Nanobody variants against a ChrB C-terminal domain-containing protein

Our target is a bacterial ChrB C-terminal domain-containing protein, or possibly one domain of it. The site spans a largely hydrophobic stretch of strands, the loops beside them, and a helical region rich in lysine.

Here is the target: MKWITWSGVGVDRIACAWLIRRMVDRDAEFIFIPRGSDWKQLDGIAFDIPGANLSHRRGRCTFCTVLKEYSISDRTMDQICAIVDAADSVNDLLPPPEAAGIDVICRGLIKVLKHDVKALEVGAILFEALYVQLAEEFQ

And here is the binder we start from, a nanobody: QLQLVESGGGLVQAGGSLRLSCTASGSDQDMGWFRQGPGKEREFVAVIQWGTPKTMYVDSVKGRFTISRDNAKNTLYLQMNSLKSEDTAVYYCAAWRIEDHRLKLYWGKGTRVTVSS

A model of the two together, with the target as the first chain:
Amino acid sequence: MKWITWSGVGVDRIACAWLIRRMVDRDAEFIFIPRGSDWKQLDGIAFDIPGANLSHRRGRCTFCTVLKEYSISDRTMDQICAIVDAADSVNDLLPPPEAAGIDVICRGLIKVLKHDVKALEVGAILFEALYVQLAEEFQ
Amino acid sequence: QLQLVESGGGLVQAGGSLRLSCTASGSDQDMGWFRQGPGKEREFVAVIQWGTPKTMYVDSVKGRFTISRDNAKNTLYLQMNSLKSEDTAVYYCAAWRIEDHRLKLYWGKGTRVTVSS
């Protein structure tokens, strides 16, 4: 299925793409369009675009919205939701310790790789490693 | 500094075909076609992703228009079949890539397509 978001991906869109391909649509094809494009007439599912169903809700990042919309019940994913939400937003009082590091790395990924497709490929490894590490800690 | 030059516009009868071309001065970008009809806002037509053959179209042209890219020639194409009067517009080549920490969007000057009934 085709999934549509803005070019120039950051932490939330990278995390969303990892989650979508992992838990929602194994055959996800991600299409990146410039900001301001008329996305509503395109054949695909929009995410992290203002006005899309899968977008920021007041106080919550798009990653967390995807978890709720697809009824994903996973303690490790809930922890990653908190991390991504803190990384993507301004000043939580006590942010998870991973949030600042992951934000910085994701900002660097698009600069080094220069292509959203490559940023998603490397970012998927980053978030899978985070998941595996955090899931092990629950044991 | 990416340069985009469109060609292939012209006058064509309804039901006819045209092929638009856009030559880019670089090869490291996403590309697409937009159009602006008389008295209308510029609208999205089609996109092709860098590094993959993945494409997306606006519904009004799906099945009639085909976007493609020749990487050896740094050229984007739009094959337009079964043209309708509503396809009359100036067609713009667009390209975007990450430069200096920002998404930069580049436009060609446009090529006019007129579909007569």
């Amino acid at each position: 299925m085709k999934w549509i978001t803005w070019s120039g991906v950051g932490v939330d869109r990278i995390a969303c793409a990892w989650l979508i391909r992992r838990m929602v649509d194994r055959d996800a094809e991600f299409i990146f369009i410039p900001r301001g494009s008329d996305w509503k007439q395109l054949d695909g599912i929009a995410f992290d675009i203002p006005g899309a169903n899968l977008s920021h809700r007041r106080g919550r990042c798009t990653f967390c919205t995807v978890l709720k919309e697809y009824s994903i019940s996973d303690r490790t994913m809930d922890q990653i939701c908190a991390i991504v939400d803190a990384a993507d937003s301004v000043n939580d009082l006590l942010p998870p310790p991973e949030a600042a590091g992951i934000d910085v790395i994701c900002r660097g990924l698009i600069k080094v790789l220069k292509h959203d497709v490559k940023a998603l490929e490397v970012g998927a490894i980053l978030f899978e490693a985070l998941y595996v590490q955090l899931a092990e800690e629950f044991q | 500094q990416l340069q985009l030059v469109e060609s292939g516009g012209g006058l064509v009868q309804a039901g006819g075909s045209l092929r638009l071309s856009c030559t880019a001065s670089g090869s490291d970008q996403d590309m697409g076609w937009f159009r602006q009809g008389p008295g209308k806002e510029r609208e999205f037509v089609a996109v092709i992703q860098w590094g993959t053959p993945k494409t997306m179209y606006v519904d009004s042209v799906k099945g009639r228009f085909t976007i493609s890219r020749d990487n050896a020639k740094n050229t984007l194409y739009l094959q337009m079949n079964s043209l309708k009067s509503e396809d009359t517009a100036v067609y713009y080549c667009a390209a975007w890539r990450i430069e200096d920490h920002r998404l930069k969007l580049y436009w060609g000057k446009g090529t006019r397509v007129t579909v007569s009934s």

Every structure and every effect on binding that I describe is a computational prediction, with no measurement behind it. Residues are numbered sequentially along each chain, without an antibody scheme. Each design is made from the running best and compared with it.

Design 1. We begin with H101→G, at a binder histidine that rests against target K111. Predicted affinity increases, and this becomes the running best. The glycine only grazes target I110 and K111, and binder K54 loses its contact with target E29. Since less contact does better here, the histidine may have been crowding the helix.

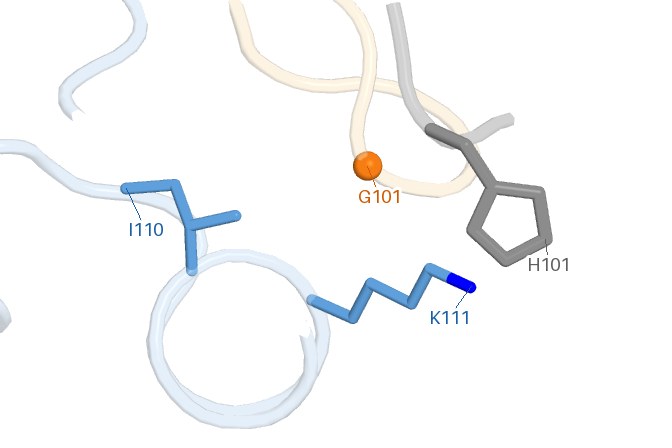
H101→G beside target I110 and K111, with the old side chain gray, the new one orange and target residues blue. Only one of the repeated predictions is pictured each time, with dashes for its possible hydrogen bonds; the description keeps to bonds found in a majority of the models.

Design 2. Next come Q49→I and T55→Q together. Binder Q49 lies against target I31 and hydrogen-bonds to the backbone of F32, while binder T55 makes a backbone hydrogen bond with target K2. The pair scores below the running best and is dropped. The complex cannot be placed reliably. Isoleucine cannot make glutamine's hydrogen bond, but either mutation could be responsible.

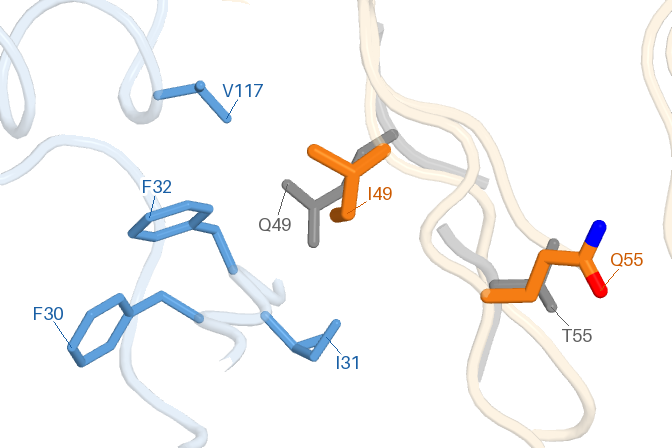
Q49→I and T55→Q, with target F30, I31, F32 and V117.

Design 3. Now take D30→R with I98→Y. Binder D30 sits near a like charge, target D116, and binder I98 nestles against target I110 and K114. Predicted affinity decreases sharply, so we keep neither. No dependable pose emerges. The charge reversal looks sensible on paper, so perhaps the bulky tyrosine is the trouble, though we cannot separate the two.

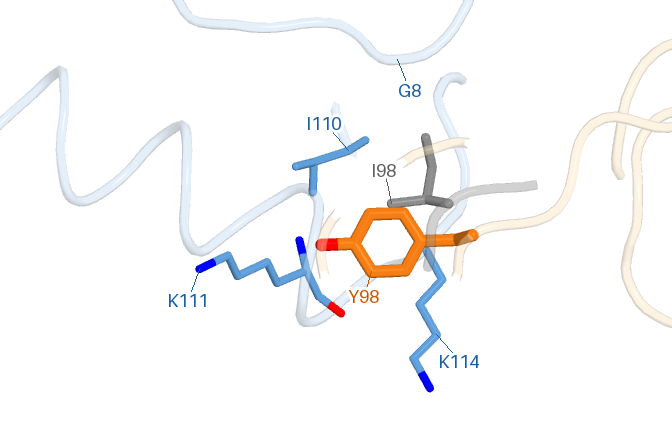
I98→Y laid onto the earlier design's pose, near target G8, I110, K111 and K114.

Design 4. Here M56→Y accompanies I98→R. The methionine reaches target K2, I4, I31 and L42, and the isoleucine again meets target I110 and K114. By the score this design is far inferior, and we set it aside. Its placement is uncertain. A rigid ring may not fit where methionine does, or arginine may be repelled by the target's lysines.

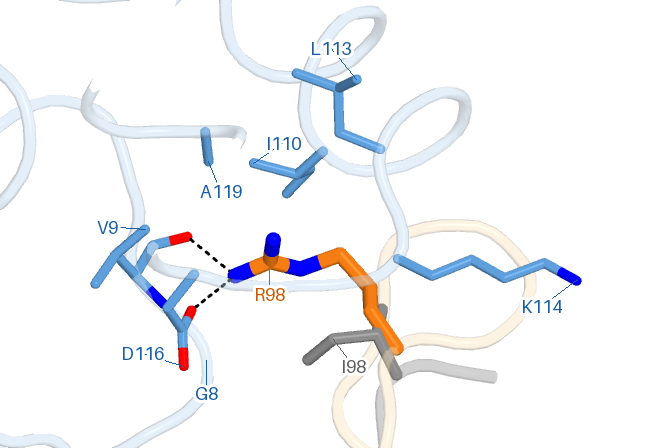
I98→R among target residues including I110, L113, K114 and D116.

Design 5. P53→G changes a binder proline that has no lasting contact with the target. The result scores above the running best and replaces it. Glycine makes no lasting contact either, but binder Q49 shifts from target I31 to V117, and binder K54 regains target E29. A more flexible loop may let these neighbors settle better.

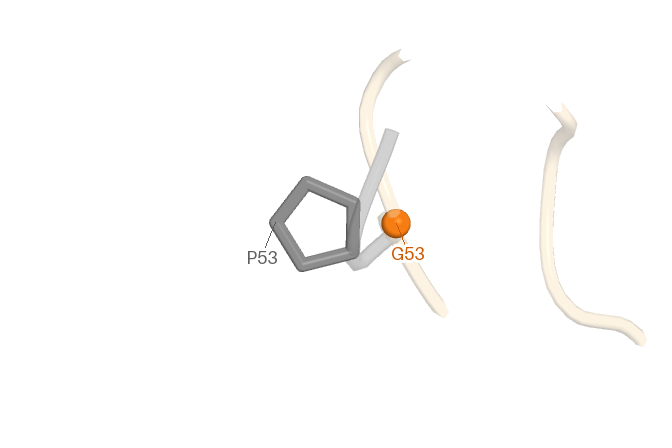
P53→G, with no target residue near enough to draw.

Design 6. We now pair D100→E with G101→A. Binder D100 has no consistent partner on the target, and G101 just brushes target I110 and K111. There is a large decrease in predicted affinity, and both are discarded. The glutamate finds no steady partner, while the alanine presses on K111. Renewed crowding is plausible, although the glutamate may share the blame.

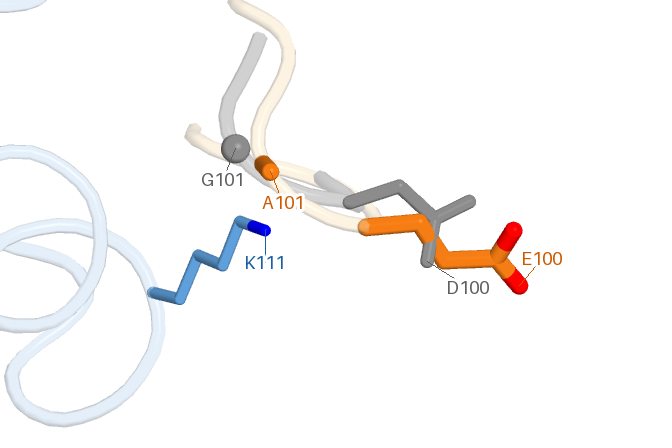
G101→A and D100→E, with target K111.

Design 7. G101→R changes that same glycine alone, at the edge of target I110 and K111. It scores far below the running best, so glycine stays. The arginine lies against K111, bringing two positive charges together, and binder I98 loses target K114. Repulsion probably adds to the crowding suspected for histidine and alanine.

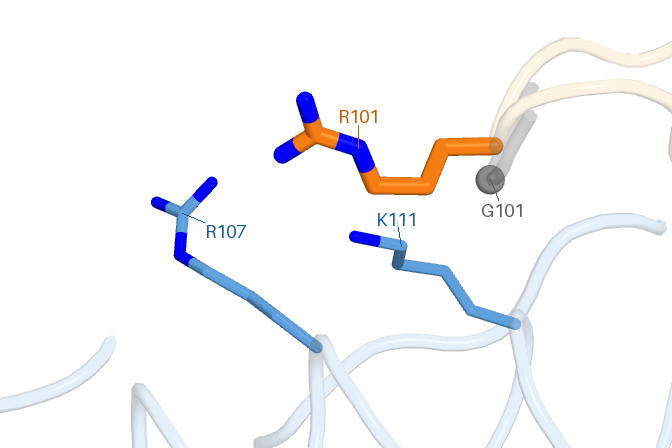
G101→R beside target R107 and K111.

Design 8. Consider Q49→F. In the running best, this glutamine hydrogen-bonds to the backbone of target F30 and leans on F32 and V117. Predicted affinity decreases greatly, and we retain the glutamine. There is no trustworthy pose to inspect, but phenylalanine cannot supply that bond and may be too large for the space.

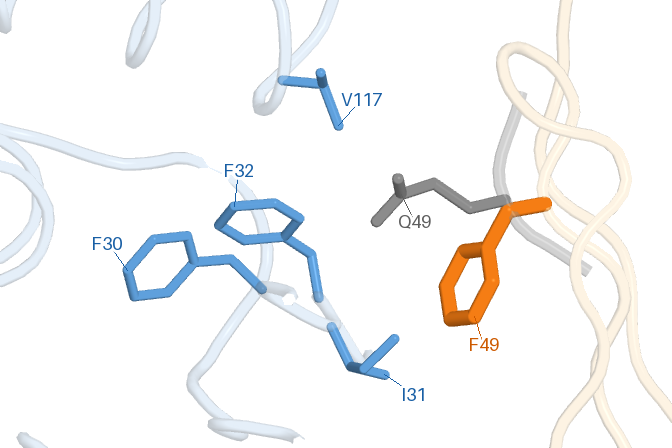
Q49→F with target F30, I31, F32 and V117.

Design 9. L105→W enlarges a binder leucine that sits against target P34. This one is far inferior by the score and is left behind. Tryptophan still meets P34, binder F44 gains target P34 and S37, and binder Q49 gains a bond to the backbone of target F32. These contacts do not explain the loss.

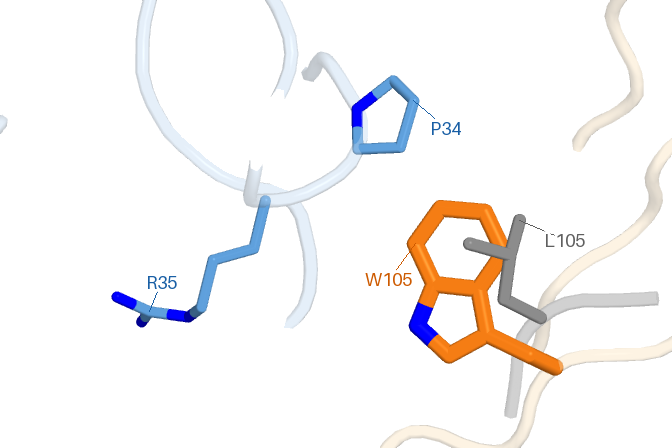
L105→W beside target P34 and R35.

Design 10. With Q49→L, a side chain of similar size replaces the glutamine that bonds to target F30 and touches F32 and V117. Predicted affinity decreases, and the running best stands. Leucine packs against target I31 and F32; binder W96 gains a hydrogen bond to target S7, and binder K54 loses target I31. Hydrophobic contact apparently cannot make up for the bond to the backbone.

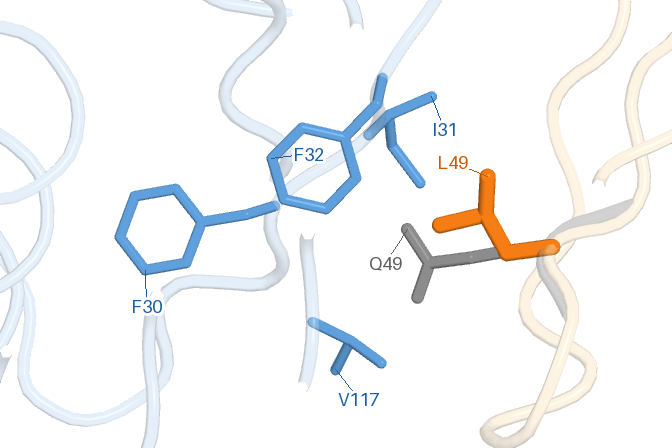
Q49→L with target F30, I31, F32 and V117.

Design 11. W50→S replaces a binder tryptophan lying across target H115, V117 and K118. The design lands far below the running best, and tryptophan stays. Serine only skims H115, while binder Q49 moves its bond from target F30 to F32 and loses V117. The broad ring probably both covers this patch and steadies its neighbor.

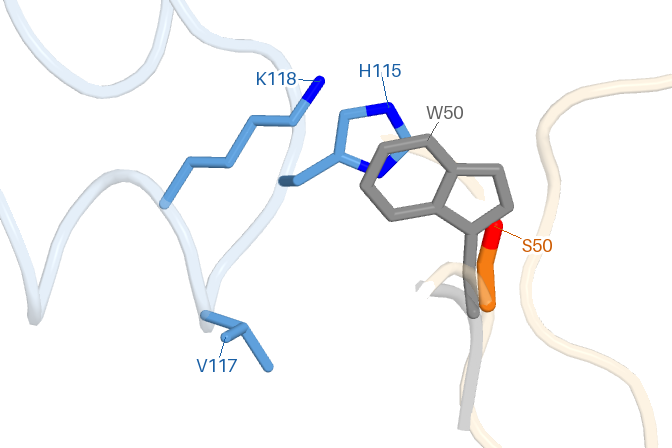
W50→S facing target H115, V117 and K118.

Design 12. T52→D alters a binder threonine in contact with target V117. It is superior by the score, and we carry it forward. Aspartate keeps that contact. Binder Q49 now bonds to the backbones of both target F30 and F32, trading its packing against F32 and V117 for I31. Binder V58 gains target L42, and binder K54 loses target I31. The benefit may be indirect, through a better seated glutamine.

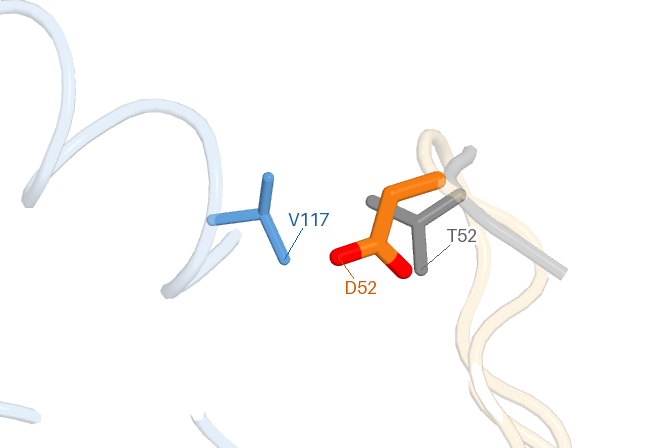
T52→D beside target V117.

Design 13. Q49→Y puts a tyrosine where glutamine holds those two backbone bonds and touches target I31. Predicted affinity decreases steeply, and the mutation is dropped. As with phenylalanine, no reliable pose results. The ring is probably too bulky, and its hydroxyl a poor substitute for the amide.

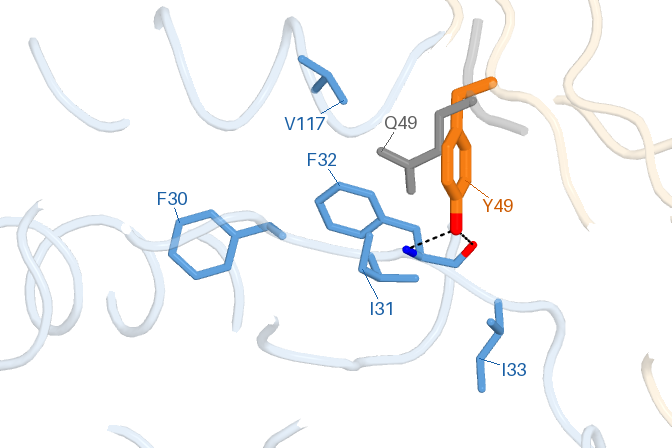
Q49→Y with target F30, I31, F32, I33 and V117.

Design 14. Q49→T brings a shorter polar residue to the glutamine's place along target F30, I31 and F32. It scores below the running best, which stays as it is. Threonine touches I31 but makes neither backbone bond, probably for lack of reach. Other contacts shift both ways: binder D28 gains target H115, for example, while binder V58 loses target L42.

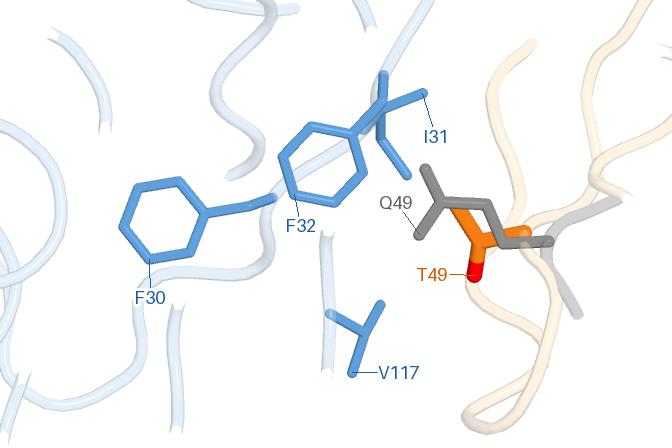
Q49→T with target F30, I31, F32 and V117.

Design 15. Here we combine V47→M and L103→V. Binder V47 scarcely reaches target I31 and F32, and binder L103 rests on target S7. Predicted affinity increases, and we keep both. Methionine lies along target I31, F32 and I33, and the new valine still meets S7. Binder F44 loses target I33, and binder W96 loses its bond to S7. Fuller coverage of the strand is a likely reason, but neither mutation is tested alone.

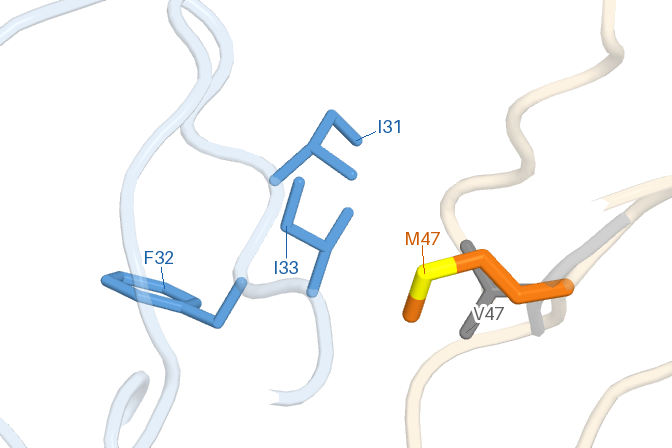
V47→M against target I31, F32 and I33.

That last design is the best overall. It carries V47→M, T52→D, P53→G, H101→G and L103→V, scores far above the start, and has a confidently predicted interface.

Its sequence is: QLQLVESGGGLVQAGGSLRLSCTASGSDQDMGWFRQGPGKEREFVAMIQWGDGKTMYVDSVKGRFTISRDNAKNTLYLQMNSLKSEDTAVYYCAAWRIEDGRVKLYWGKGTRVTVSS

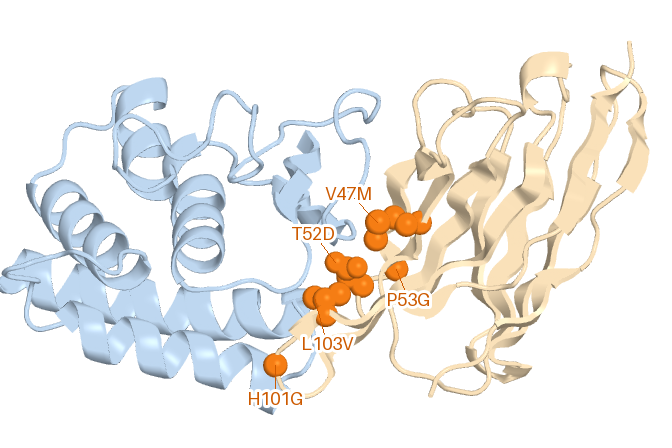
The whole final complex, with the target pale blue, the binder pale orange and side chains that differ from the start as orange spheres.

So what does this target want from a binder? Along its strand, the predictions favor glutamine at binder position 49, whose amide can bond to the backbone of target F30 and F32. They also favor a broad aromatic side chain at 50, over target H115 and K118. Hydrophobic residues complete the modelled core: binder M47 along target I31 to I33, M56 against target I4, I31 and L42, and I98 against target I110 and K114. The evidence for those three comes only from paired mutations. Nearby, binder K54 and K62 form modelled salt bridges with target E29 and D43, though neither is varied.

In the binder's loops, the predictions favor glycine at 53 and 101 and aspartate at 52. They argue against replacing Q49, especially with an aromatic ring, against shrinking W50 to serine or enlarging L105 to tryptophan, and against placing a large positive side chain beside target K111.